# An antibody against a bacterial XRE family transcriptional regulator

Target sequence: MTIDLHQWSEITPEGYLLLRKLLGSQGEVANLLGLTTATICLRERGKIQIKREAWLAIVALCREMLDEPNGGPEADQG

Starting antibody Fv: VH: QVQLQQPGAELVKPGASVKLSCKASGYTSTRDHMHWVKQRPGHGLEWIGEISMRTLYANYNEKIQKKATLTADKSSSTAFMQLSSLTSEDSAVYYCARGIGSKGIDVWGAGTTVTVSS VL: DILLTQSPAILSVSPGERVSFSCRASQSVLNLLHWYQQRTNGSPRLLIKYATTLASGIPSRFSGSGSGTDFTLSINSVESEDIANYYCQQVYDDPLTFGSGTKLEIK

Structure prediction before any mutation:
């Protein structure tokens, strides 16, 4: 698995971008979270604050995806 | 490990539509995003868009005129691109390609050559 | 759109020489840049991912360096099978974009 829990202890725009890229495109992830694409983009660029609740939401999506059949750590091969 | 199968060629008339297929085989993932890339002779590579095999969400290149509609059938691991209102400028090789999430492209199909002529 | 400028358009070298390909981005893309090889009549093949990481199955004579806006692909000893076009691609921001390419020729 390429996501380390130690990296998840620090909320950063680059960390948010990397978690989002694990899940999908900005629009796809915005749709999954009930947000606009612009909100995702601004968070990744450091233009608006990523509050703890926003961080926990995207982490939860990543954990949920990793628990799916054929979607776990081995899907990151190559 | 994953392989992408595309038909080799399509000949179509101006104004018509064509639906291109891309069948994934081997080791596939629910996190697969199927990308489509256009290459005209003597030109570079142009990203058309992608579709998530997990959510079926399609994400398009908003900087070019929309000609493409992306769909997929999860049960057969097949992605489709329909090109509409074809002109000679749409004559190109169209690649499907696989990426994991939005991490970019790692596996390419052999491409389908679309020729638009009267 | 993030513009990727590749220079030069054509590189001509002798077998065994070291060659370097340049890709410059119009804004920072962090390390989110990939390199592809495309032989004549072939499809692209991933060489380097995330600026520096060699893709699976790619010979060690290939390497990548750089971050931000300036990126380099290198072949430390060119072989005849390396005759191809080389493209960089940024995966930082939509739309995903490719450089215009550099053609490698062997003298």

The site covers helical target residues from Glu14 to Leu32, the Gly24–Ser25 loop among them, and the stretch from Glu64 to Gly71. Antibody residues are marked HC (heavy chain) or LC (light chain) and numbered sequentially along each; unmarked residues are the target's. All structures and binding effects here are computed, not measured, and may be mistaken. Each trial is compared with the template, the best design so far.

## CDR-H1 and its neighbouring loops

True or false: HC tyrosine 27 to arginine with HC glutamate 50 to leucine would cost predicted binding. True, a large loss is predicted, and the variant cannot be placed reliably on the target. HC Tyr27 only grazes Asn70 and Ala75, and HC Glu50 only Ser25, so their contacts do not explain this.

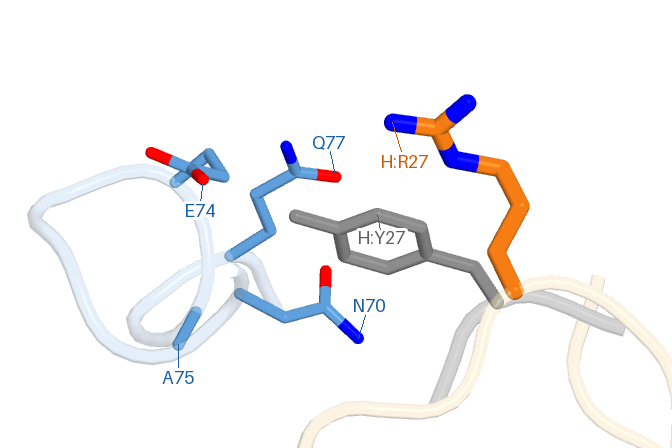
HC tyrosine 27 to arginine, overlaid on the template's pose near Asn70 and Ala75, with the old side chain gray, the new orange and the target blue. Only one of the repeated predictions is pictured each time, with dashes for its possible hydrogen bonds; the text goes by what most predictions agree on, which may be fewer bonds.

Is HC tyrosine 27 to proline with HC serine 52 to leucine modelled as better, worse or equivalent? Far worse, with no dependable pose. Leucine cannot make HC Ser52's hydrogen bond to Glu28, and proline may distort CDR-H1; either could contribute.

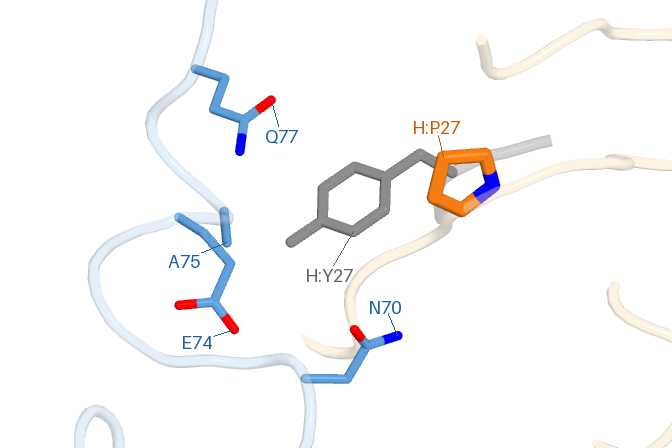
HC tyrosine 27 to proline, overlaid on the template's pose near Asn70 and Ala75.

Do HC serine 29 to leucine, HC asparagine 59 to phenylalanine and HC lysine 103 to leucine increase, decrease or preserve predicted binding? They increase it, and this becomes the template. HC Leu29 packs against Asn70 in place of a hydrogen bond to its backbone, and HC Phe59 keeps the contact with Ser25. HC Leu103 reaches Leu22 as well as Lys21, while LC Leu32 picks up Leu18. Removing a positive charge beside Lys21 and adding nonpolar contact plausibly help, though no replacement is tested alone.

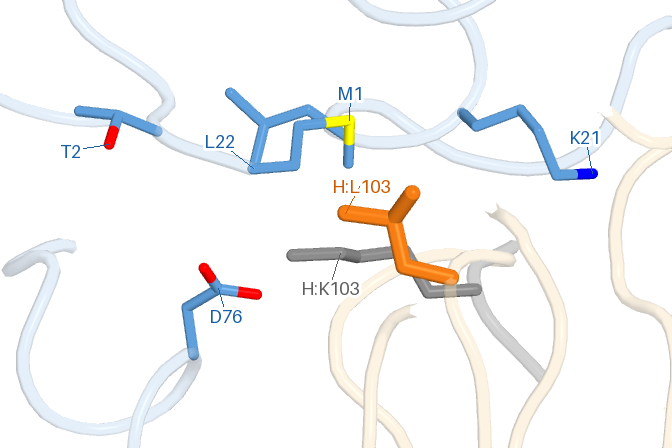
HC lysine 103 to leucine, beside Lys21 and Leu22.

## CDR-H3 and CDR-H2

Might HC glycine 101 to arginine, HC serine 102 to aspartate and HC leucine 103 to arginine be expected to weaken binding? Yes, much poorer binding is expected, and no convincing pose emerges. In the template, HC Gly101 brushes Lys21 and Leu22, HC Leu103 rests on both, and HC Ser102 hydrogen-bonds to Lys21 and the backbone of Gly24 and Ser25. This snug spot probably accommodates the added bulk and charge badly.

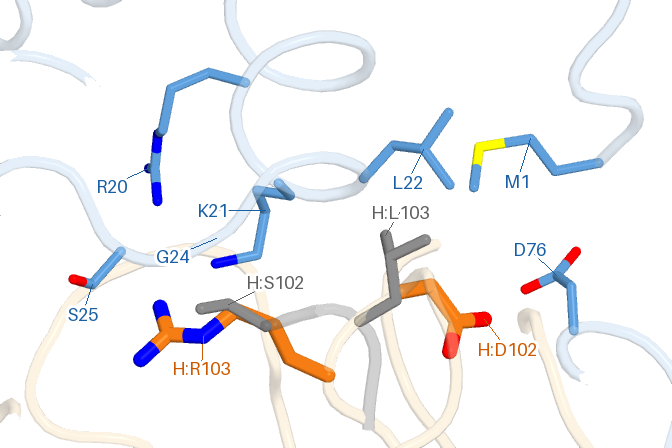
HC leucine 103 to arginine and HC serine 102 to aspartate, overlaid on the template's pose near Lys21, Leu22 and Gly24.

True or false: HC serine 52 to aspartate with HC leucine 103 to glutamate would lower predicted binding. True, and sharply, leaving the pose uncertain. Aspartate puts a negative charge where serine bonds to the negative Glu28. Glutamate might pair with Lys21, but seems a poor partner for Leu22.

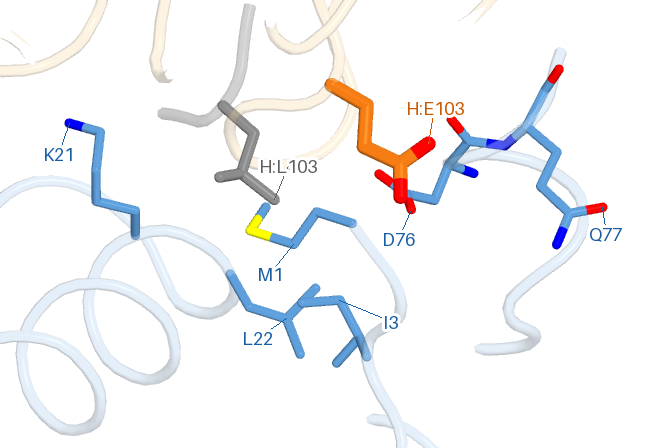
HC leucine 103 to glutamate, overlaid on the template's pose near Lys21 and Leu22.

Would HC tyrosine 57 to asparagine with LC leucine 30 to glycine give a better, worse or equivalent predicted binder? A much worse one, without a trustworthy pose. The HC Tyr57 ring lies on Gly27 and Glu28, and LC Leu30 on Glu14. Both replacements probably remove useful packing surface.

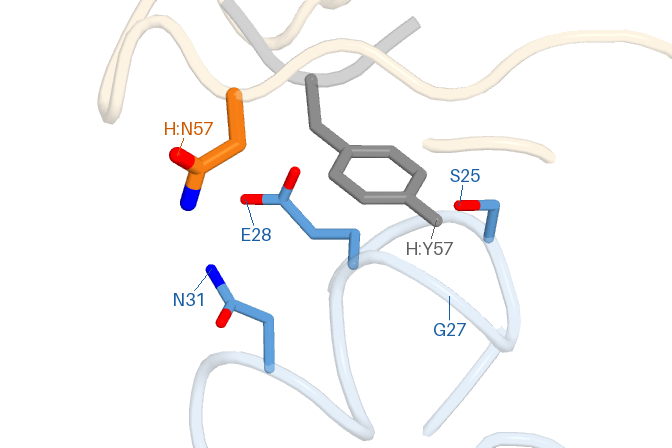
HC tyrosine 57 to asparagine, near Gly27 and Glu28.

## The surfaces around Met65 and Glu28

Is computed binding increased, decreased or unchanged by HC arginine 31 to tyrosine with HC tyrosine 57 to tryptophan? About unchanged, so the template stays. HC Arg31 touches Met65 and bonds to the Gly72 backbone; tyrosine instead bonds to the Met1 backbone and nestles among Ile3, Leu22, Met65 and Leu66. HC Trp57 extends the ring's contact to Asn31. However, the antibody shifts, and HC His33 and HC Ser52 lose their bonds to Glu28, perhaps cancelling the gains.

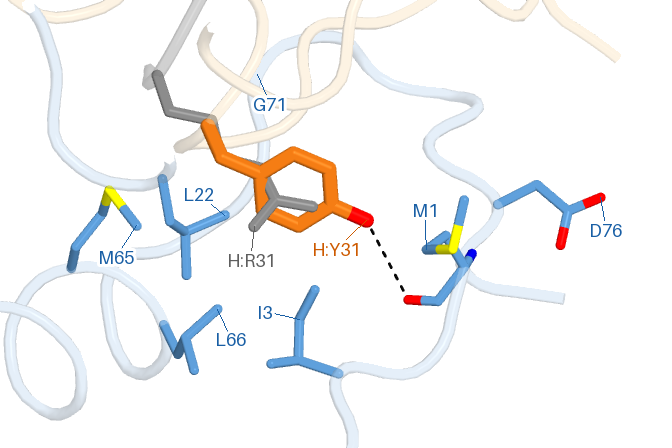
HC arginine 31 to tyrosine, among Ile3, Leu22, Met65 and Leu66.

Should HC leucine 29 to lysine with LC lysine 49 to arginine be expected to bind more poorly? No; predicted binding is similar, and the template is kept. HC position 29 moves from Asn70 to Met65 and Glu68, while the framework residue at LC 49 remains marginal. In the shifted pose, HC Arg98 gains a salt bridge to Glu74 and HC Arg54 loses one to Glu68, an apparently even trade.

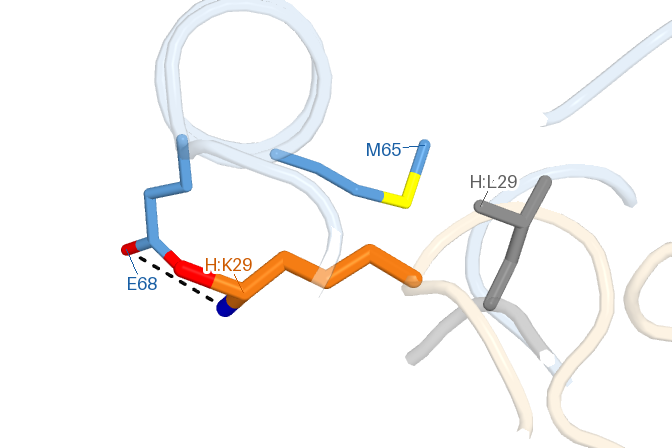
HC leucine 29 to lysine near Met65 and Glu68, with the template overlaid on the new pose.

True or false: HC histidine 33 to leucine with HC threonine 55 to lysine would reduce modelled binding. True, severely, and no reliable pose is found. Both original residues hydrogen-bond to Glu28, and HC His33 also sits against Gly24. Leucine cannot supply that bond, and lysine, despite its complementary charge, may be too long.

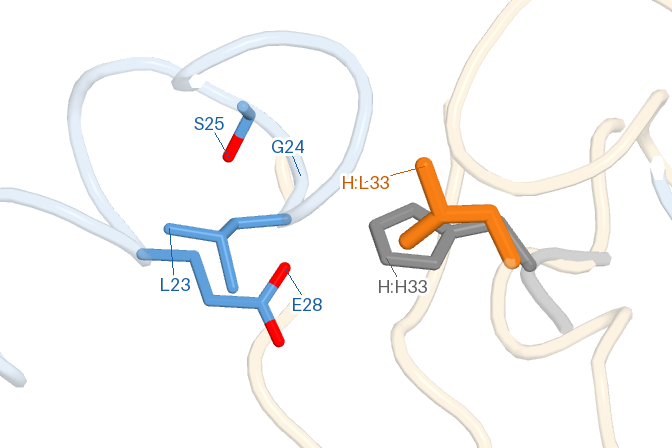
HC histidine 33 to leucine, overlaid on the template's pose near Gly24 and Glu28.

## The light-chain loops and the heavy-chain rim

Is LC tyrosine 50 to phenylalanine with LC proline 95 to serine predicted to be better, worse or equivalent? Better, and both are carried into the template. Without the hydroxyl, LC position 50 loses its bond to Asp76 and only skims Met1, where it had packed. Neither residue at LC 95 makes lasting contact. The benefit may be indirect: the pose shifts, HC Tyr27 settles on Asn70 and Gly71, and HC Thr30 bonds to the Pro69 backbone, although LC Asp93 loses its salt bridge to Arg45.

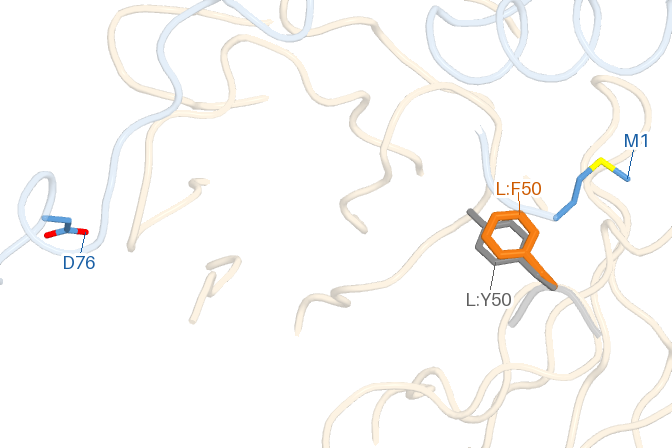
LC tyrosine 50 to phenylalanine, near Met1 and Asp76.

Does predicted binding rise, fall or hold with HC arginine 31 to serine and HC tyrosine 57 to serine? It falls. HC Arg31, which now bonds to the Leu66 backbone and touches Asn70, gives way to a serine touching only Met65. HC Ser57 keeps Glu28 but loses Gly27, and the pose shift pulls HC Tyr27 off Asn70 and Gly71. Serine may be too small at one or both positions.

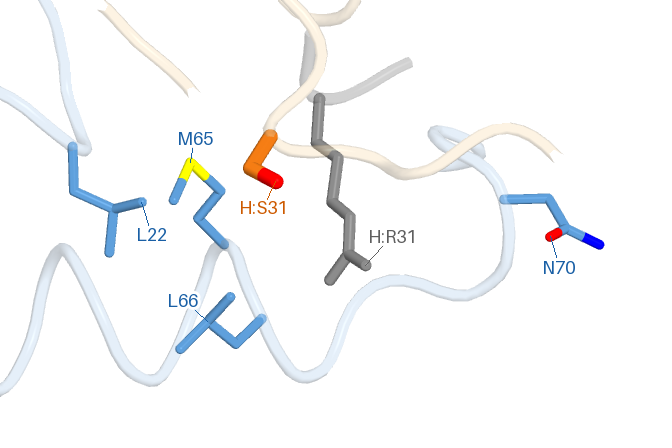
HC arginine 31 to serine, near Met65, Leu66 and Asn70.

Might HC threonine 55 to serine, HC tyrosine 57 to phenylalanine and LC valine 91 to serine be expected to impair binding? No; it should be similar, and the template stands. HC Ser55 still bonds to Glu28, HC Phe57 covers Gly27 and Glu28 and adds Asn31, and LC 91 still bonds to Lys21 through its backbone. The ring at HC 57 thus seems to matter more than its hydroxyl.

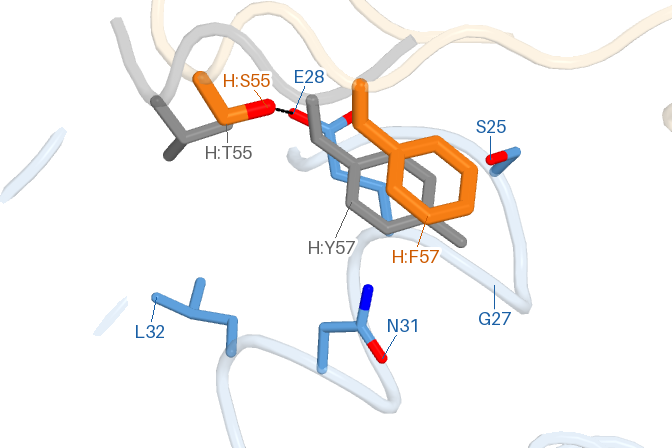
HC tyrosine 57 to phenylalanine and HC threonine 55 to serine, near Gly27, Glu28 and Asn31.

True or false: HC leucine 29 to isoleucine with HC tyrosine 57 to lysine would sacrifice predicted binding. True, by a wide margin. HC position 29 gives up only a faint touch on Asn70. HC Lys57 contacts Glu28 without a salt bridge and leaves Gly27, while HC His33 and HC Ser52 lose their Glu28 bonds. Charge appears to be no substitute for the ring.

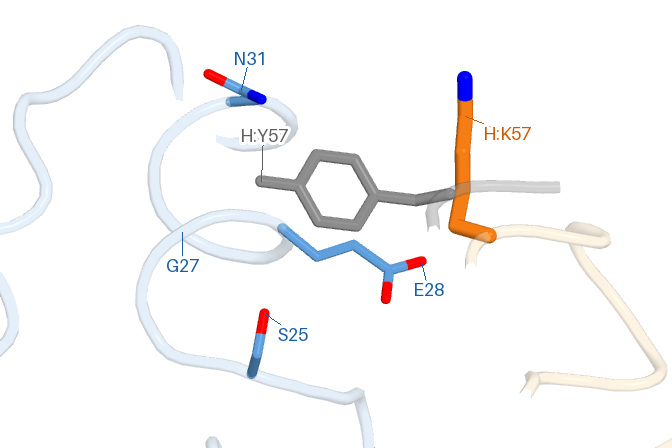
HC tyrosine 57 to lysine, near Gly27 and Glu28.

## The contacts around Lys21

Do HC arginine 54 to lysine, HC isoleucine 100 to phenylalanine and HC serine 102 to tyrosine make a better, worse or equivalent modelled binder? A worse one. HC Arg54 bridges Glu64 and Glu68 and leans on Met65, whereas lysine keeps only the Glu68 bridge. HC position 100 stays peripheral. HC Tyr102 retains its backbone bonds to Lys21 and adds packing, but loses the bond to Ser25. The shifted pose also brings HC Glu50 near the like-charged Glu28, so several causes are possible.

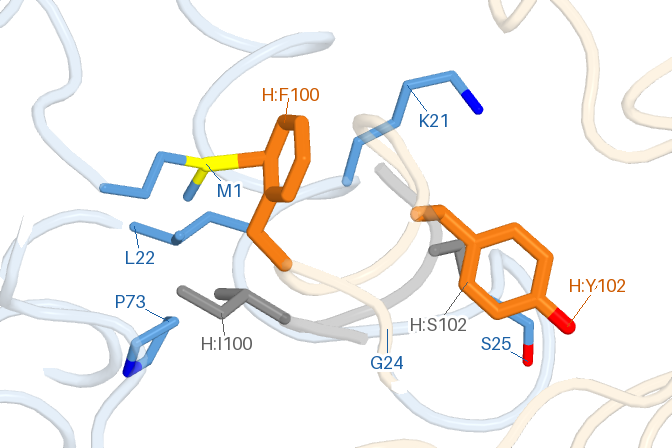
HC serine 102 to tyrosine and HC isoleucine 100 to phenylalanine, near Lys21, Gly24 and Ser25.

Is computed binding increased, decreased or unchanged by HC tyrosine 57 to asparagine, LC valine 91 to tryptophan and LC tyrosine 92 to leucine? Greatly decreased. HC Asn57 has no lasting hold on Gly27 or Glu28. LC Trp91 keeps its backbone bond to Lys21 and adds packing there, while LC position 92 trades packing on Leu17 for a backbone bond to Lys21. These additions apparently cannot offset the lost aromatic contacts.

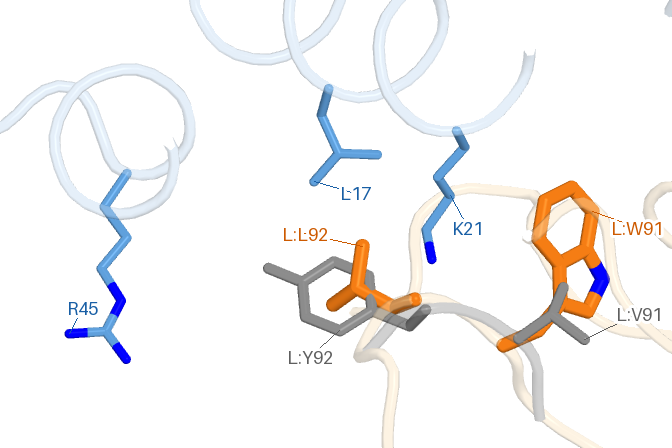
LC tyrosine 92 to leucine and LC valine 91 to tryptophan, near Leu17 and Lys21.

## The whole interface

The best design carries HC Leu29, HC Phe59, HC Leu103, LC Phe50 and LC Ser95. Its interface is confidently modelled, and it is predicted to bind far better than the start.

Final sequence: VH: QVQLQQPGAELVKPGASVKLSCKASGYTLTRDHMHWVKQRPGHGLEWIGEISMRTLYAFYNEKIQKKATLTADKSSSTAFMQLSSLTSEDSAVYYCARGIGSLGIDVWGAGTTVTVSS VL: DILLTQSPAILSVSPGERVSFSCRASQSVLNLLHWYQQRTNGSPRLLIKFATTLASGIPSRFSGSGSGTDFTLSINSVESEDIANYYCQQVYDDSLTFGSGTKLEIK

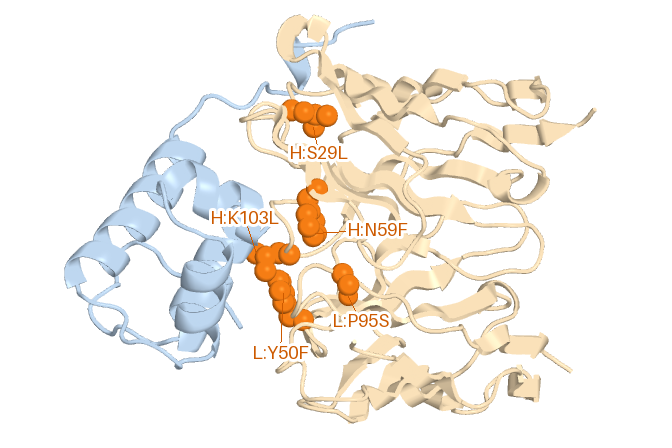
The final complex, with the target pale blue, the antibody pale orange and the replaced side chains as orange spheres.

Since replacements always come in groups, preferences at single positions are inferences. Around Lys21, the predictions favor a small serine at HC 102, nonpolar leucine at HC 103, and backbone hydrogen bonds from HC 102, LC 91 and LC 93. Nearby, LC Asp94 forms salt bridges with Arg20 and Lys21, and LC Leu30, LC Leu32 and LC Tyr92 cover Glu14, Leu18 and Leu17.

At Glu28, they favor compact hydrogen-bond donors: histidine at HC 33, serine at HC 52, and threonine or serine at HC 55. An aromatic ring at HC 57 suits the exposed surface of Gly27, with HC Phe59 alongside on Ser25. Arginine at HC 54 serves both Glu64 and Glu68, while HC Tyr27, HC Thr30 and HC Arg31 hold the stretch from Leu66 to Gly71.

The predictions argue against charge at HC 103, bulk or charge at HC 102, leucine or long or acidic side chains among the Glu28 donors, and removal of the ring at HC 57.